The target was a YbjN domain-containing protein from a Myxococcales bacterium, possibly just one domain of it. The binding site was a largely hydrophobic face formed by two helical stretches, with loops and acidic side chains around its rim.

Target sequence: MSEPFVEQVTTMARDLGFTEVDPTDGTHVKISVPMDDAPGVDVFVRACGEMHGKEVLEFSSGGLRLPENDAEKMPLLILALQRNADVIFGHWGLDEEDQGSTLRVFHSQITETMDLPELRGAVLAVADEYSRVALAFAELLPSPG

Starting sequence of the 63-residue minibinder: SRRKKEENLAFLIDMAERLERQLEAFKEAGAEKFKKPIEGIEVQLERLRAAIRKIEEELAAEQ

The two are predicted to dock like this:
Amino acid sequence: MSEPFVEQVTTMARDLGFTEVDPTDGTHVKISVPMDDAPGVDVFVRACGEMHGKEVLEFSSGGLRLPENDAEKMPLLILALQRNADVIFGHWGLDEEDQGSTLRVFHSQITETMDLPELRGAVLAVADEYSRVALAFAELLPSPG
Amino acid sequence: SRRKKEENLAFLIDMAERLERQLEAFKEAGAEKFKKPIEGIEVQLERLRAAIRKIEEELAAEQ
Repeated sequence: MSEPFVEQVTTMARDLGFTEVDPTDGTHVKISVPMDDAPGVDVFVRACGEMHGKEVLEFSSGGLRLPENDAEKMPLLILALQRNADVIFGHWGLDEEDQGSTLRVFHSQITETMDLPELRGAVLAVADEYSRVALAFAELLPSPG
Repeated sequence: SRRKKEENLAFLIDMAERLERQLEAFKEAGAEKFKKPIEGIEVQLERLRAAIRKIEEELAAEQ
């Protein structure tokens, strides 16, 4: 049984004109956003908790794997924090994983009151910020391997 | 596109300026104490400056 937000988000995203909307196994929605002159960006939507008893949706990007070397990692973490002061919607967060540290863009919305402009804003803010920084960081990050 | 390259260039230049400010801040706080952070910033700044030069050369070649 799919979670209720999955149908809502899928319908709203398709109404907004996103053509690659995948309700997956019913636990999250993947929205693939095409980018001009850059690789497309996947935005993931899932329920992540509550605020004052209201369900909250998390919008997230894929990860940017940080260098293992702490001295090389530290300036990138500071840059991400500086980006957080400049972005309007979205914020960079640090995920610590078994294989290492990863930066992702996150944004949150209350499910019940989210309208079409808010969904579009959340998806595009995450996709645009991820794409812009990923392109810039490609020159600074080690090749995956 | 040329416009996208110019936007990317401006973004990279801003990042380089921020890295330069990080570097100066650590040197002022204590170059010996913060030797490792300084070296890390210098690595990333060198890579970023190389990326900036590459885009500048591409834009010049499109004239």

All structures and binding changes here were computed, and none was measured in the lab. The binder met the site with two helices. Each step modified the baseline, meaning the best design so far, and was compared with it. Substitutions always refer to the binder.

Step 1 was Q22Y, in the first helix, where Gln22 rested against the target's Ile78. It was predicted to impair binding. Tyr22 still touched Ile78, and the binder's Leu19 reached the target's Pro75, but its Gln44 lost the target's Leu76. The bulky ring may have shifted how the helices sat.

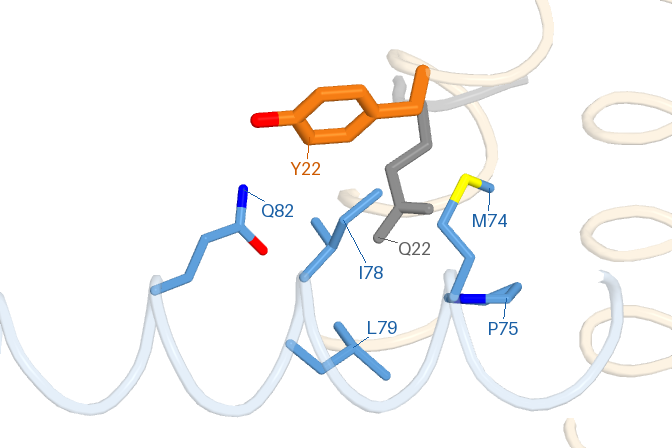
Q22Y near the target's Pro75, Ile78 and Leu79, with the old side chain gray, the new one orange and target residues blue. In every panel, a dashed line is a polar contact in that particular model; a bond that most other predictions lack is treated as absent in the text.

Step 2 paired R18H with Q22F. Besides Gln22's contact with Ile78, this involved Arg18, which lay against the target's Leu79 and Gln82 and formed a salt bridge with Asp86. In the model, the variant was a weaker binder. It had no reliable pose. Histidine, shorter and mostly neutral, would struggle to keep that bridge, though another ring at 22 could also have been responsible.

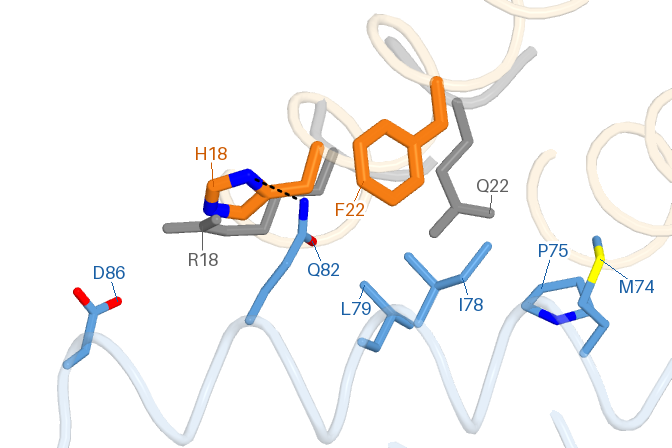
R18H and Q22F with the target's Ile78, Leu79, Gln82 and Asp86.

Step 3 combined F11Y and R47I. Phe11 nestled among the target's Arg83, Arg132, Val133 and Ala136. Arg47, in the second helix, formed a salt bridge with the target's Glu72, leaned on Leu140 and hydrogen-bonded to its backbone. This binder was expected to hold on far less avidly than the baseline. It could not be placed with confidence. Burying a hydroxyl and removing arginine's polar interactions were both plausible costs.

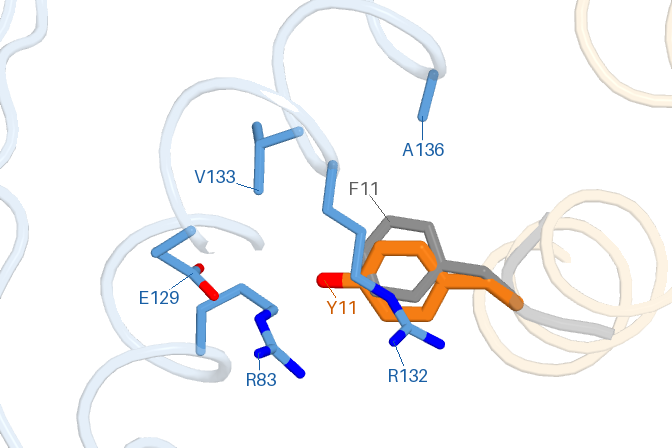
F11Y, overlaid on the baseline's pose, among the target's Arg83, Arg132, Val133 and Ala136.

Step 4 was V43P, at a second-helix valine touching the target's Glu72. Going by the prediction, it left the binder binding more tightly, and it became the baseline. Pro43 itself made no lasting contact. Elsewhere, Gln22 gained a hydrogen bond to the backbone of the target's Pro75, and Arg47 reached Leu141 and Pro142. Met15 lost the target's Ala136 and Phe137, and Ile41 lost Met74. The proline perhaps helped indirectly, by reshaping the helix.

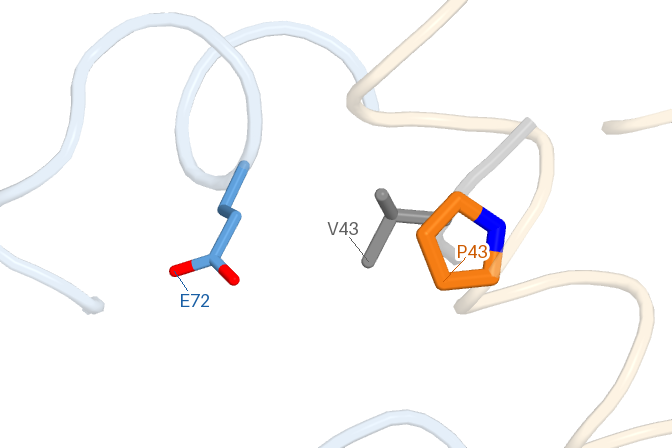
V43P beside the target's Glu72.

Step 5 put F11Y together with A51P. Phe11 still occupied its pocket, and Ala51 sat against the target's Glu139. For this pair, the prediction was much looser binding. No dependable pose emerged. Tyr11 was again a suspect, but proline could equally have broken the helix's backbone hydrogen bonding at 51.

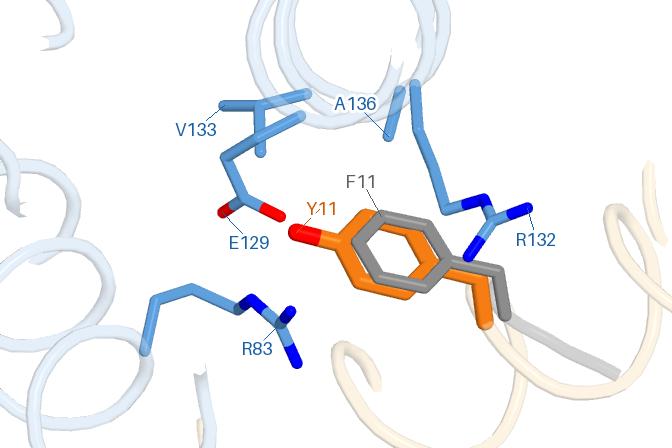
F11Y with the target's Arg83, Arg132, Val133 and Ala136.

Step 6 was L48P, at a leucine resting on the target's Leu140. The modelled variant engaged the target far less strongly than the baseline did. Its placement was uncertain. Proline presumably both removed a hydrophobic contact and distorted the helix where it faced the target.

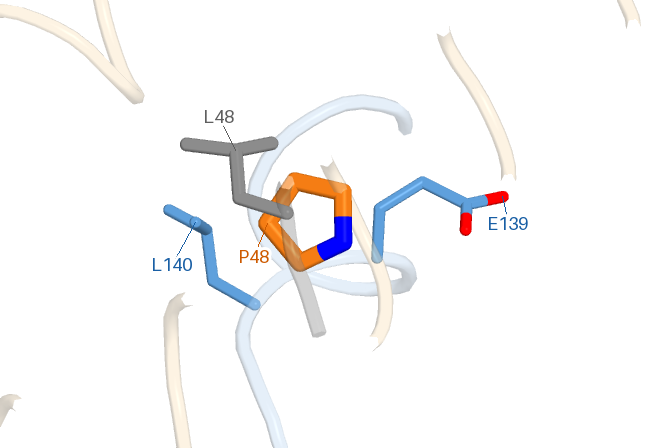
L48P near the target's Glu139 and Leu140.

Step 7 made K4R and N8H, early in the first helix. Lys4 touched the target's Asp37, while Asn8 had no consistent partner. The pair was predicted to improve binding greatly and was carried forward. Arg4 lay against the target's Asp36 and hydrogen-bonded to its backbone. His8 met Leu135 and hydrogen-bonded to Glu139, which the binder's Leu12 now touched too. Histidine's ring can pack and hydrogen-bond at once, which probably suited this mixed patch, although neither substitution was tested alone.

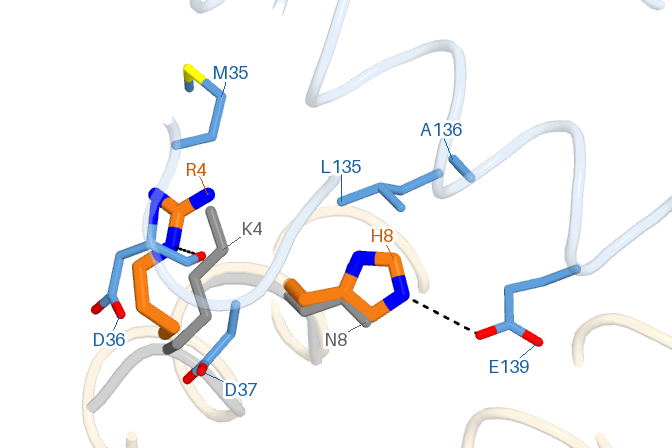
K4R and N8H with the target's Asp36, Asp37, Leu135 and Glu139.

Step 8 was I41P, where Ile41 lay against the target's Pro75. In complex with the target, the variant was modelled as a much weaker binder. No trustworthy pose was found. Unlike position 43, this one may have needed its hydrophobic side chain or a regular helical backbone.

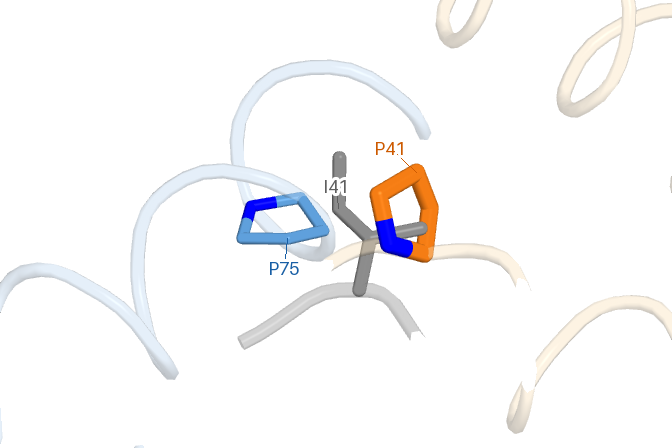
I41P next to the target's Pro75.

Step 9 tried K35R and K54R, at two second-helix lysines without steady target contacts. This binder was expected to bind about as avidly as the baseline, which was retained. Arg35 found no partner, while Arg54 formed a salt bridge with the target's Glu139. The binder's Met15 regained Ala136 and its Phe26 lost Met74. An exposed salt bridge competes with water, which could explain why little changed.

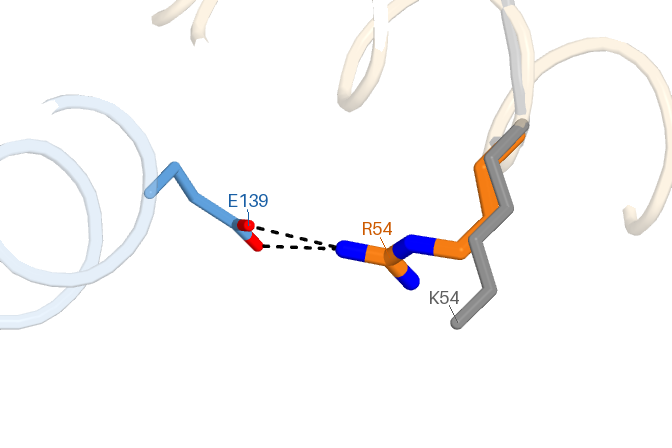
K54R and the target's Glu139.

Step 10 combined M15L, Q44Y and K54R. Met15 touched the target's Leu79, Gln44 touched Leu140 and hydrogen-bonded to the Glu72 backbone, and Lys54 had no regular partner. Together they left the binder with tighter predicted binding, and all three were kept. Leu15 stayed on Leu79, and Arg54 bridged to Glu139. Tyr44 preserved the backbone hydrogen bond while spreading across Glu72, Pro75, Leu76, Leu140 and Leu141. The binder's Phe26 and Pro37 slipped off Met74, and Arg4 stopped packing against Asp36. Tyrosine filling a hydrophobic hollow was an attractive explanation, but its share was not isolated.

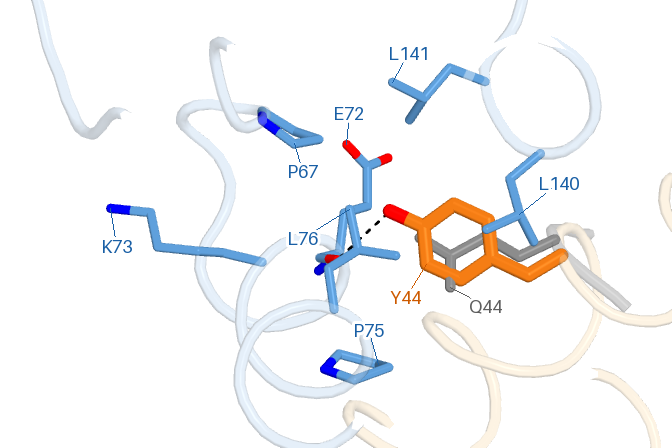
Q44Y among the target's Glu72, Pro75, Leu76, Leu140 and Leu141.

Step 11 made F11L, L19R and R47K. Phe11 filled its pocket, Leu19 touched the target's Leu79, and Arg47 contacted Leu140 and Pro142, with a hydrogen bond to the Leu140 backbone. The computed verdict on this trio was far looser binding. The model settled on no clear pose. An underfilled pocket, a charge against Leu79 and the loss of arginine's broad, flat tip could each have contributed.

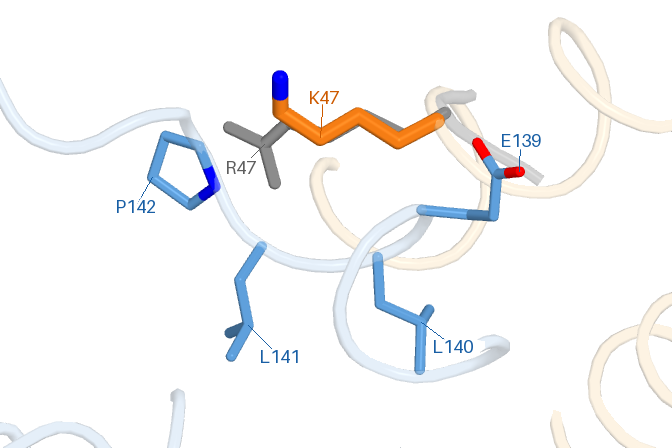
R47K, overlaid on the baseline's pose, near the target's Leu140, Leu141 and Pro142.

Step 12 was P37H, near the start of the second helix, where Pro37 had no stable target contact. The variant was predicted to engage the target more strongly and became the baseline. His37 lay against the target's Met74, while the binder's Ser1 lost a hydrogen bond to Asp36. The ring probably helped by covering methionine's flexible, greasy side chain, though removing proline may also have mattered.

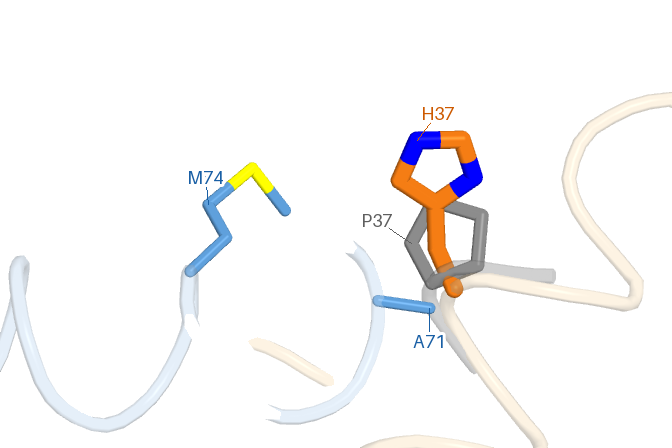
P37H with the target's Ala71 and Met74.

Step 13 paired R4E with L15F. Arg4 hydrogen-bonded to the target's Ser131 and the Asp36 backbone, and Leu15 touched Leu79. The pair was predicted to impair binding. Glu4 sat close to the like-charged Asp36 and Asp37, while Phe15 contacted Leu79, Arg83, Ala136 and Phe137. Repulsion may have outweighed the extra packing, or the larger ring may have crowded the interface.

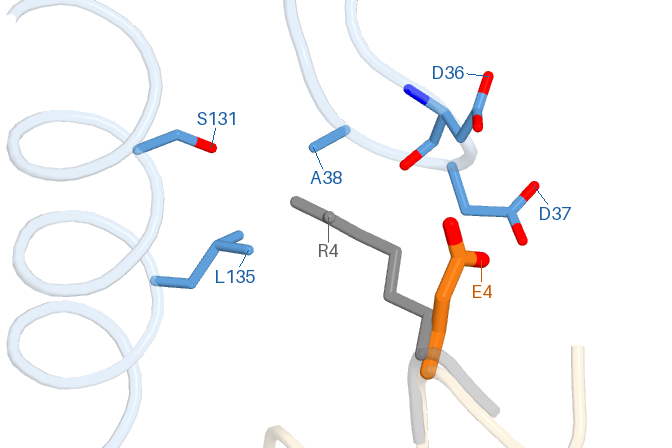
R4E near the target's Asp36, Asp37 and Ser131.

Step 14 was L19E, at the other leucine lying on the target's Leu79. The modelled variant was a far weaker binder. Glu19 still touched Leu79, but the binder's Leu15 lost it, and Gln22 lost both its packing and its hydrogen bond with Pro75. A carboxylate on this hydrophobic surface was probably costly to strip of water, and it seemed to unsettle its neighbours.

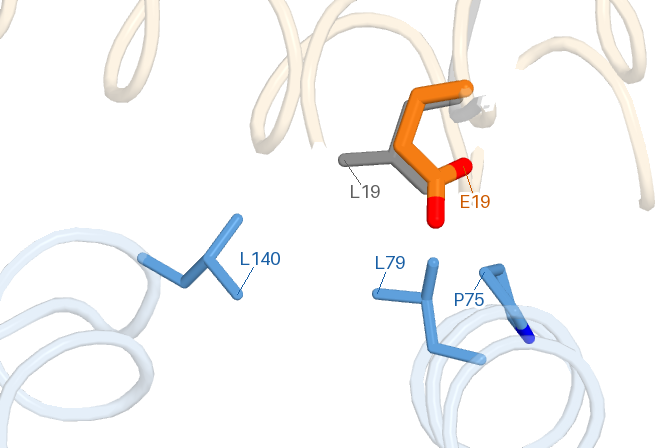
L19E among the target's Pro75, Leu79 and Leu140.

Step 15 was R4A, which removed the side chain that reached toward the target's Asp36 and Ser131. This binder was expected to bind about as avidly as the baseline, so Arg4 stayed. Ala4 only grazed Asp36 and Asp37. Arginine's hydrogen bonds therefore seemed dispensable, which pointed toward His8 in step 7, and toward repulsion or Phe15 in step 13.

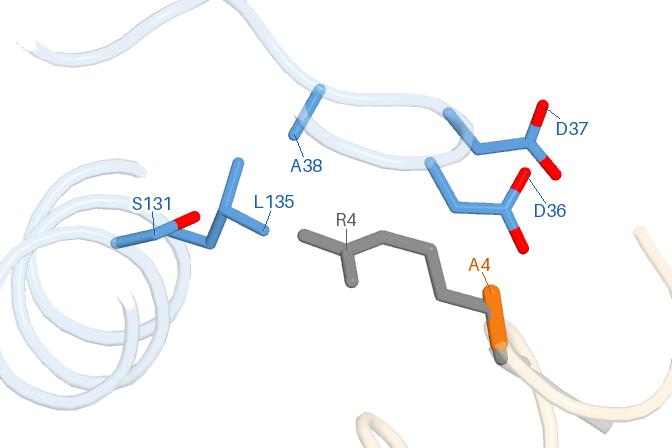
R4A near the target's Asp36, Asp37 and Ser131.

Step 16 combined R4A, Q22P and H37Y. Arg4 had its two partners, Gln22 touched the target's Pro75 and Ile78 and hydrogen-bonded to the Pro75 backbone, and His37 covered Met74. These left the binder binding much less tightly in the prediction. Ala4 touched Asp37 and Tyr37 kept Met74, but Pro22 made no lasting contact. Arg18 lost the target's Leu79, Arg47 lost Pro142, and the binder's Asp14 came near the like-charged Asp86. Since R4A alone was neutral, a proline disrupting the first helix was the likeliest cause, though Tyr37 could not be excluded.

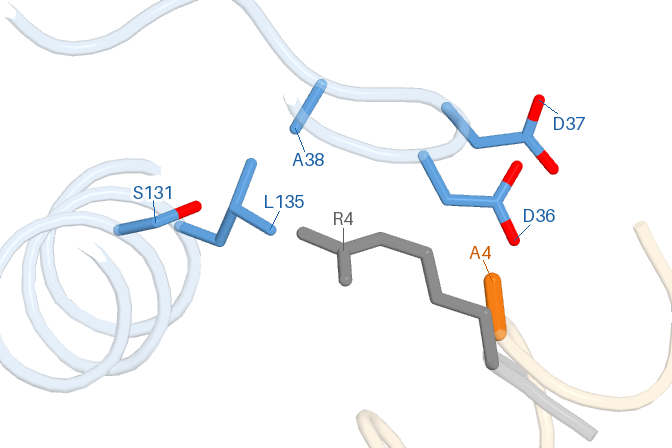
R4A, with the target's Asp36, Asp37, Ser131 and Leu135 drawn.

The best design overall came from step 12 and carried K4R, N8H, M15L, P37H, V43P, Q44Y and K54R. It had a confidently modelled interface and was predicted to bind far better than the starting design.

Final sequence: SRRRKEEHLAFLIDLAERLERQLEAFKEAGAEKFKKHIEGIEPYLERLRAAIRRIEEELAAEQ

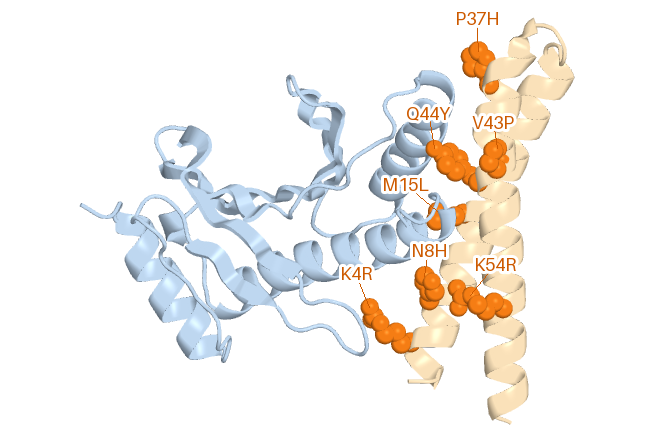
The final complex, with the target pale blue, the binder pale orange and side chains that differ from the start as orange spheres.

The predictions favored a hydrophobic centre on the binder: Phe11 in the pocket by the target's Val133 and Ala136, leucines at 15 and 19 on Leu79, Ile41 on Pro75 and Leu48 on Leu140. Around it they favored side chains that both pack and make polar contacts, namely His8, Arg18, Gln22, Tyr44 and Arg47, plus His37 over the target's Met74. Support for Phe11, His8, Leu15, Arg18, Tyr44 and Arg47 came from contacts and combined substitutions, so it was less certain. Arginines at 4 and 54 seemed optional.

They disfavored charge at 19, aromatic rings at 22 and, more tentatively, an acid at 4 beside the target's aspartates. Proline helped at 43, where it lay clear of the target, but predicted binding fell sharply in every variant that put it at 22, 41, 48 or 51, the helical positions tried that carried lasting contacts.